The site on this Pseudomonas Mov34/MPN/PAD-1 family protein posed a mixed chemical problem. Aromatic and aliphatic side chains along a helix and neighbouring strands offered surface to bury, but charged residues bordered them, so a binder had to cover nonpolar ground without stranding polar groups.

Target sequence: MQYKTMMTEGGTLVILPTTLINELEKQKQLNPRDMESGGIIIGKRRSSNMEVVAITTPQLKDKRSRCRFDRKEFGHATILGQYWNQSNGEDNYLGEWHTHPEDFPTPSPTDLSTWKAMSSEHGIPLLAVIIGRVKNYYTIVSRSQFYRLKEIA

Starting sequence, a 77-residue minibinder that met the site with two helices: QSEEDKEQFSKWLEFMLRMFKRAFKEIKEEIEELEESDDDDDDAEELKEENKEELKELAEIYKELEEYKKFEEEEEQ

The two are predicted to dock like this:
Amino acid sequence: MQYKTMMTEGGTLVILPTTLINELEKQKQLNPRDMESGGIIIGKRRSSNMEVVAITTPQLKDKRSRCRFDRKEFGHATILGQYWNQSNGEDNYLGEWHTHPEDFPTPSPTDLSTWKAMSSEHGIPLLAVIIGRVKNYYTIVSRSQFYRLKEIA
Amino acid sequence: QSEEDKEQFSKWLEFMLRMFKRAFKEIKEEIEELEESDDDDDDAEELKEENKEELKELAEIYKELEEYKKFEEEEEQ
């Protein structure tokens, strides 16, 4: 299987390549000293649906601790720009991901506040992903509302 | 083609341009801090050069994004 398909209750589809899921799984906070990890999600927007093409991982200038991932733009923006250029403008920003040290993560109040602000400020729907130790949390954030994603294939 | 498609495309372009502007600011500040340091360390010089190359690459992509946005705005008028 090359990809997993996820869907909101309203029928919005997100396609994630299995290779990218494996890359995200490598970032889990399994040990007490593991730092919070994160990055952006890059891919194609097809109407309301999303086809994920790439993720970025922590860049040298990002500020990290066990409980914090403060992403700097320039490393991630450069990678995004490379994808945009190589795809003739089809690959774009879809959203962001980060890790939690919990087995079954849910968004923190800070996560929710940040995602709502980004979604409303830019007027675009965002894919938000939290990588837990056992299970992951996937959601679409649109107009300050959250639409949970479930795997369907 | 449709008004919704044009508006959505414009919002994605604007988001990318804002992200790149922030990236420019961050890279320039990092280079300035490295140049103000009395550090003659080989690692510091390598990092400064890497930042300058990244800035150059990002600036070339940003220029293409700006030209693309101008082209789209002219078609809207």

All structures and binding outcomes here were computed, and none was tested experimentally. Replacements always refer to the binder, and each design was compared with the parent sequence, the best one up to that point.

## Design 1

The Met16→Leu + Ala23→Ser + Leu58→Lys variant's affinity was estimated to be far lower than that of the parent sequence. No reliable pose emerged. Met16 had lain against target Leu80 and Trp84, Ala23 against Phe74, and Leu58 against Ala77. Burying a lysine there may have been costly.

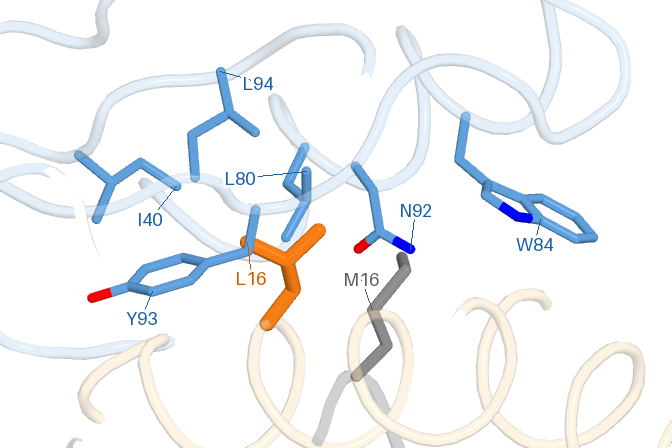
Met16→Leu overlaid on the parent pose near target Leu80 and Trp84, with the old side chain gray, the new one orange and target residues blue. Here and below, any dashes link polar atoms that lie close in one sampled model; the text counts only contacts that most of the models share.

## Design 2

For Met19→Asp + Glu54→Gln, predicted affinity fell steeply. The complex could not be modelled with confidence. Aspartate put a negative charge where Met19 had touched target Leu80 and the acidic Glu73, a likely mismatch. Glutamine may also have weakened the hydrogen bonds Glu54 had made to target Thr78 and the Gly75 backbone.

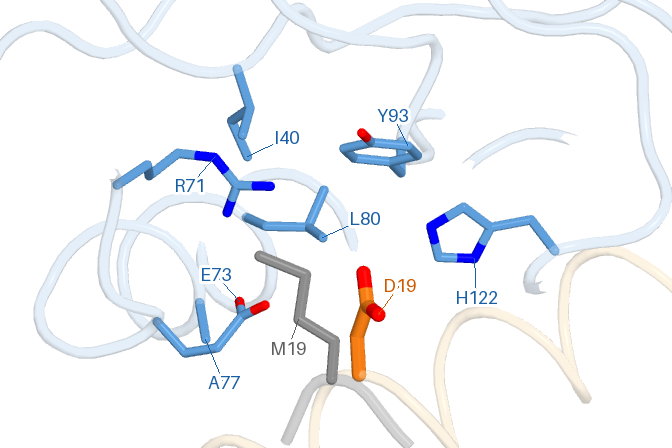
Met19→Asp near target Glu73, Ala77 and Leu80.

## Design 3

Note on Arg18→Gln + Ala23→Leu: predicted binding went down. Arg18 had rested on target His122, and Ala23 on Glu73 and Phe74. Leucine may have crowded the alanine's space, but the uncertain pose left this unresolved.

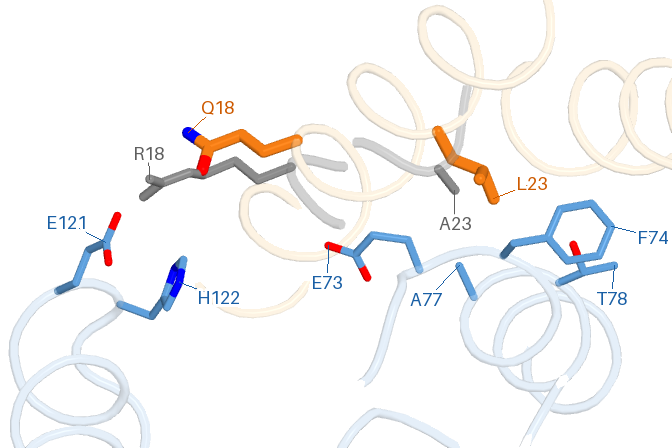
Ala23→Leu + Arg18→Gln near target Glu73, Phe74 and His122.

## Design 4

Status of Phe15→Tyr + Glu26→Lys + Leu58→Ala: computed affinity was greatly diminished. No dependable pose resulted. The replacements added a hydroxyl to a ring nestled among target Tyr93, Met118 and Ile124, removed a carboxylate that had hydrogen-bonded to the Glu73 and Phe74 backbone, and shortened the side chain over Ala77. Any could have contributed.

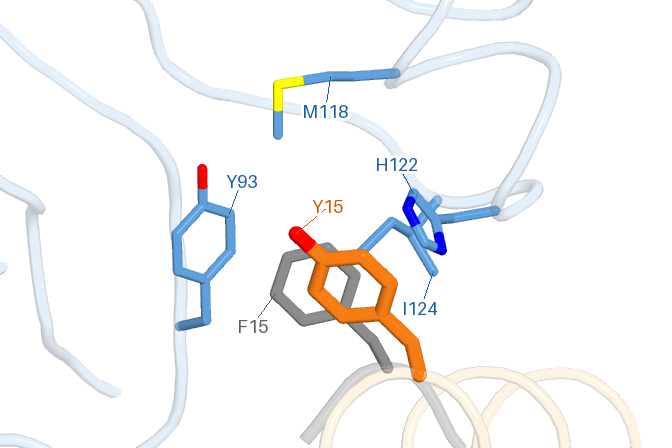
Phe15→Tyr overlaid on the parent pose among target Tyr93, Met118, His122 and Ile124.

## Design 5

With Trp12→Gln + Met19→Tyr, the binder was predicted to hold the target more tightly. Tyr19 kept methionine's contact with target Ala77 and Leu80, reached Tyr93, and hydrogen-bonded to Arg71 and Glu73. A ring with a polar tip seemed to suit this partly charged pocket. Gln12 gave up tryptophan's packing on target Tyr93 and Ile124 but hydrogen-bonded to Arg45. Both replacements entered the parent sequence.

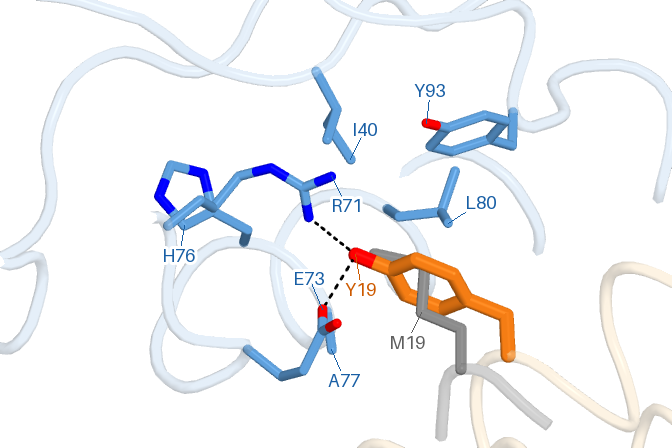
Met19→Tyr among target Arg71, Glu73, Leu80 and Tyr93.

## Design 6

The Ile61→His + Leu65→Ile variant's estimated affinity was close to that of the parent sequence. His61 still covered target Gly81 and Ile65 still touched Trp84, suggesting some latitude at these second-helix positions. Neither was kept.

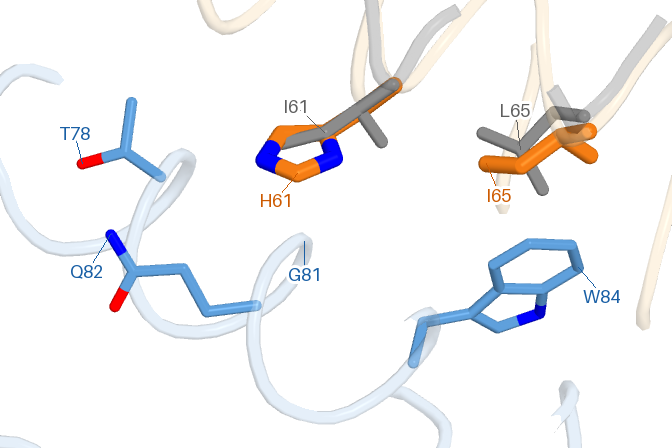
Ile61→His + Leu65→Ile beside target Gly81 and Trp84.

## Design 7

For Glu30→Arg + Ile61→Pro, predicted affinity fell. Arg30 turned a salt bridge with target Lys61 into a meeting of positive charges. The proline still touched target Gly81, but it lacks a backbone NH and may have strained the second helix.

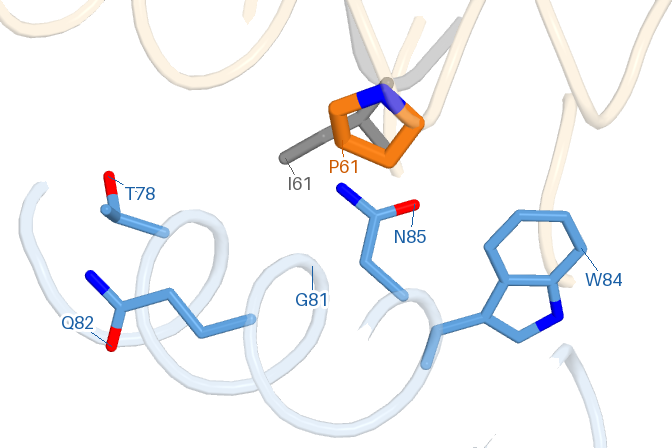
Ile61→Pro near target Gly81 and Asn85.

## Design 8

Note on Ala23→Tyr + Ile27→Thr: modelled binding weakened. Tyr23 reached no partner beyond target Glu73, and the smaller, polar Thr27 lost isoleucine's contact with Phe74. Binder Glu26 also lost its hydrogen bond to the Glu73 backbone, perhaps displaced by the bulky ring.

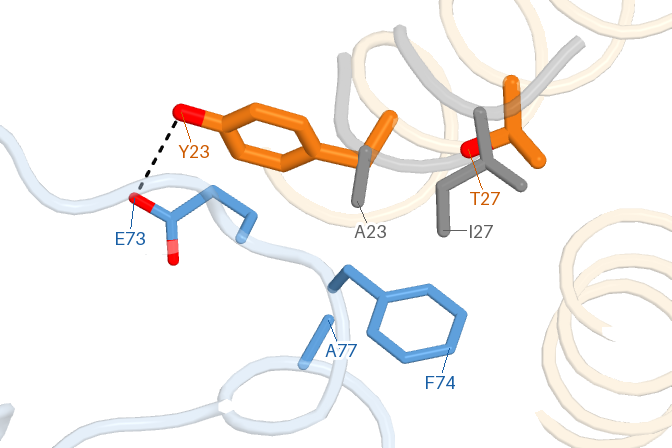
Ala23→Tyr + Ile27→Thr beside target Glu73 and Phe74.

## Design 9

Status of Phe20→Leu + Glu26→Ile: predicted affinity was diminished. Leu20 kept target Ala77 but no longer spanned Leu80 and Gly81. Ile26 removed a like-charge pairing with target Glu73, yet could not hydrogen-bond to its backbone. The losses apparently outweighed that relief.

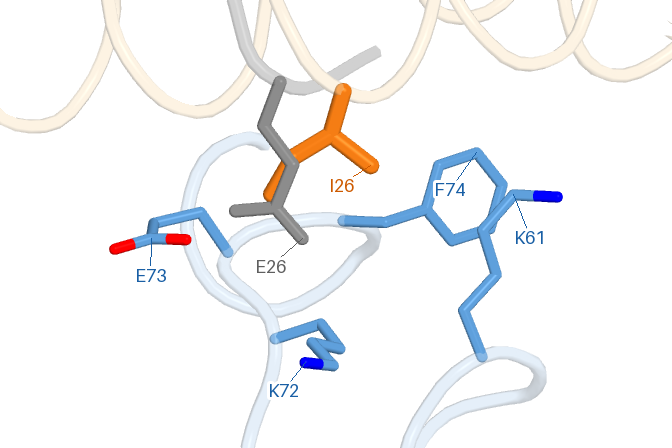
Glu26→Ile near target Lys72, Glu73 and Phe74.

## Design 10

With Phe9→Gln + Gln12→Glu + Glu64→Asn, the binder was expected to bind more tightly. Glu12 converted the hydrogen bond with target Arg45 into a salt bridge, while Asn64 stayed on Trp84 and gained a hydrogen bond to Asn85. Either could explain the gain, as position 9 made no lasting target contact before or after. All three were carried forward.

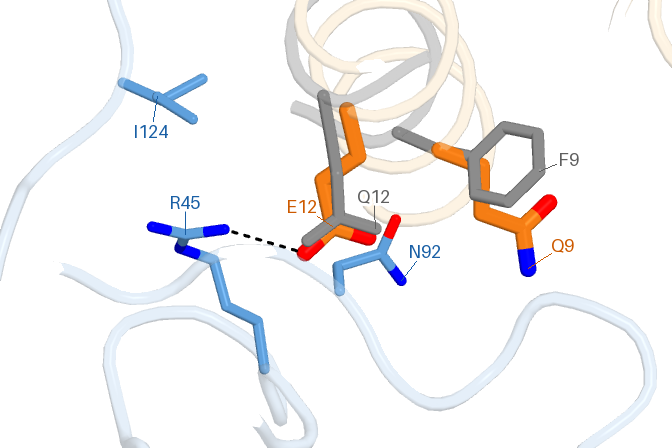
Gln12→Glu + Phe9→Gln, with target Arg45, Asn92 and Ile124.

## Design 11

The Lys11→Trp + Leu58→Gln variant's affinity was estimated to be far below that of the parent sequence. Trp11 extended lysine's contact with target Ile124 to His122 and Gly123, whereas Gln58 only grazed Ala77, where leucine had packed. Losing that nonpolar contact was a plausible, unisolated cause.

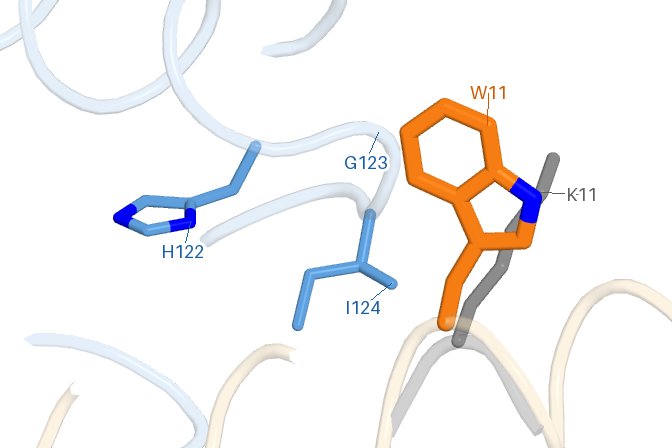
Lys11→Trp against target His122, Gly123 and Ile124.

## Design 12

For Tyr19→Lys + Phe20→Met + Leu58→Phe, computed affinity dropped sharply. Lys19 formed a salt bridge with target Glu73, but lost tyrosine's hydrogen bonds and brought positive charge near Arg71. The pocket's opposing charges probably favored a neutral residue. Met20 and Phe58 retained their predecessors' contacts, though their shapes may have fitted less well.

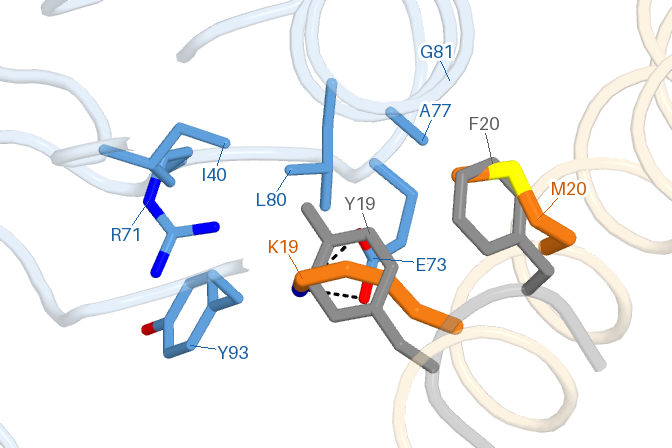
Tyr19→Lys + Phe20→Met near target Arg71, Glu73 and Leu80.

## Design 13

Note on Met16→Phe + Asn51→Ile: predicted binding went far down. Phe16 touched target Leu80, Trp84 and Asn92 as methionine had, but a rigid ring may have fitted poorly. Ile51 traded a hydrogen bond to target Lys61 for contact with Phe74, and binder Glu30 lost its salt bridge to that lysine.

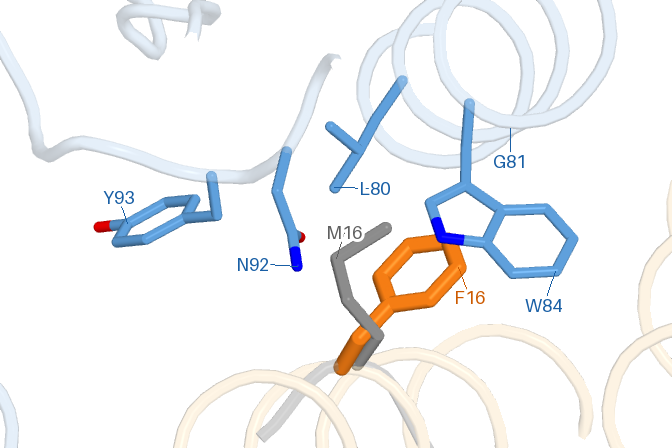
Met16→Phe among target Leu80, Trp84 and Asn92.

## Design 14

Status of Glu12→Lys + Glu50→Leu + Tyr68→Gly: modelled affinity was reduced. Lys12 forfeited the salt bridge to target Arg45, and Gly68 had no side chain to replace tyrosine on Trp84. Both were plausible costs, while Leu50 touched target Phe74 as glutamate had.

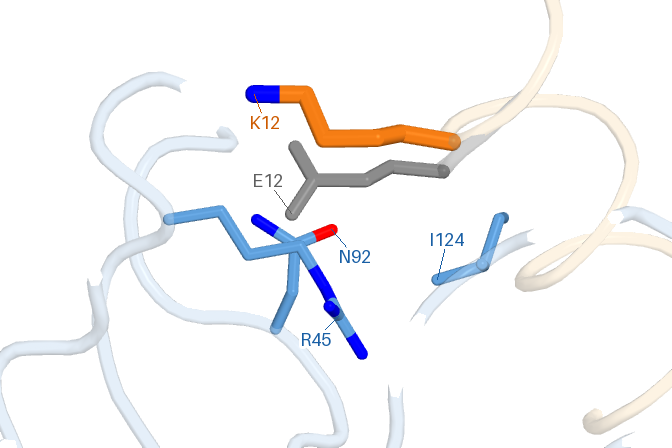
Glu12→Lys beside target Arg45.

## Design 15

With Gln8→Tyr + Ile61→Asn, the binder was predicted to bind more loosely. Tyr8 exchanged a hydrogen bond to the target Ser47 backbone for packing on Ser47, Ile124 and Pro125. Asn61 stayed on target Gly81 and hydrogen-bonded to Asn85. These contacts did not clearly explain the decline.

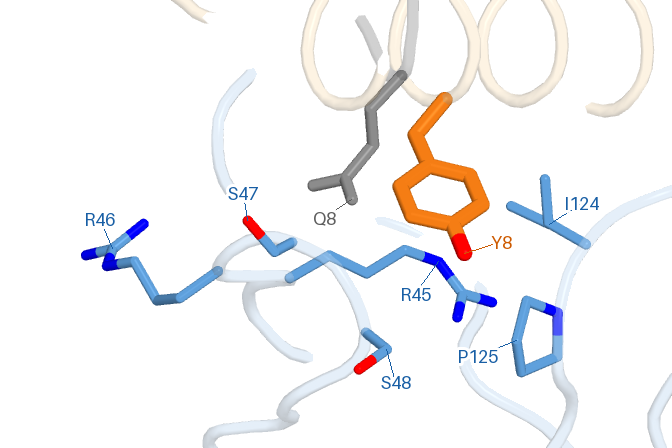
Gln8→Tyr near target Ser47, Ile124 and Pro125.

## Design 16

The Glu50→Asp + Glu57→Ala variant's estimated affinity matched the parent sequence's fairly closely. Asp50 remained on target Phe74. Ala57 lost the hydrogen bond to target Gln82 and merely brushed Thr78, suggesting those contacts were dispensable. The parent sequence stayed unchanged.

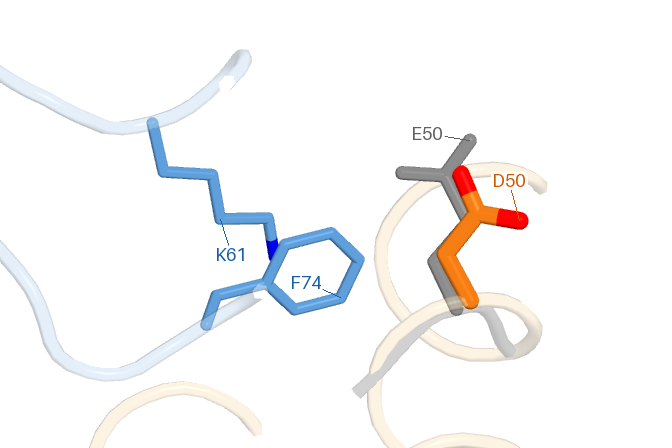
Glu50→Asp near target Phe74 and Lys61.

## Design 17

For Leu47→Met + Leu58→Ile, predicted affinity rose. Met47, like leucine, hardly reached target Lys61, and Ile58 stayed on Ala77, while binder Glu54 gained packing on Thr78. Isoleucine's branching may have improved the local fit, but the contacts explained little. Both replacements were kept.

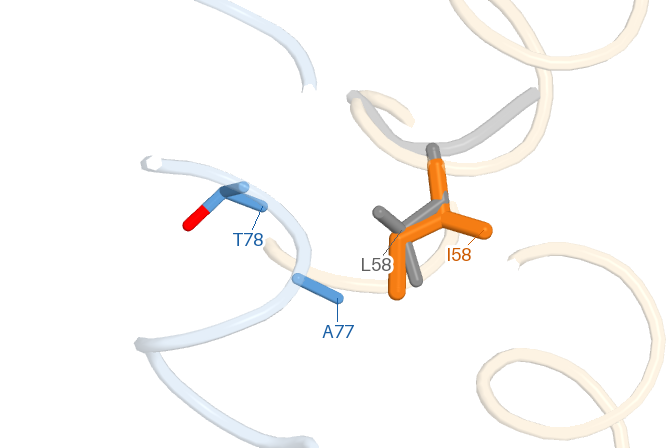
Leu58→Ile beside target Ala77 and Thr78.

## The resulting binder

Design 17 was the best overall, with a confidently modelled interface and predicted binding far above the start. It carried Phe9→Gln + Trp12→Glu + Met19→Tyr + Leu47→Met + Leu58→Ile + Glu64→Asn.

Final sequence: QSEEDKEQQSKELEFMLRYFKRAFKEIKEEIEELEESDDDDDDAEEMKEENKEELKEIAEIYKNLEEYKKFEEEEEQ

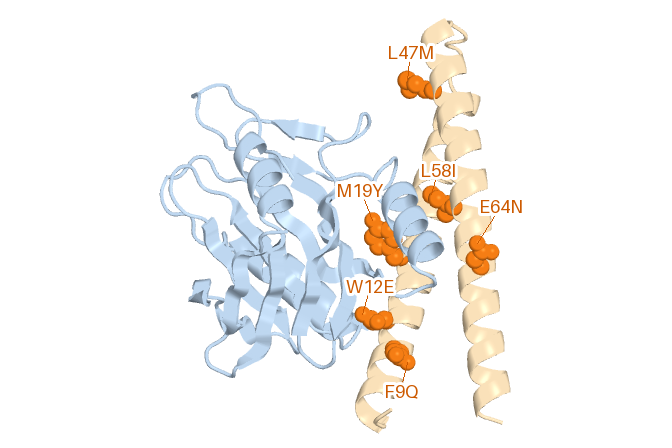
The final complex, with the target pale blue, the binder pale orange and side chains changed from the start as orange spheres.

## What the target wanted

Replacements always came in groups, so individual preferences remained inferences. The predictions favored a nonpolar centre: binder Phe15 against target Tyr93 and Ile124, flexible Met16 against Leu80 and Trp84, Phe20 over Gly81, and aliphatic Ile58 on Ala77. Position 19 suited tyrosine, which could both pack and hydrogen-bond to target Arg71 and Glu73. Position 23 did best as a small alanine, with nonpolar Ile27 nearby on target Phe74.

Around that centre, the predictions favored binder Glu12 facing target Arg45, Glu30 and Asn51 facing Lys61, Glu26 and Glu54 accepting backbone hydrogen bonds, and Asn64 and Tyr68 beside Trp84. Binder positions 50, 57 and 65 appeared more forgiving.

Features to avoid, judging from designs predicted to bind worse, were a charge at binder position 19, positive residues at 12 or 30, bulk at 23, proline at 61, and polar, very small or aromatic residues at 58.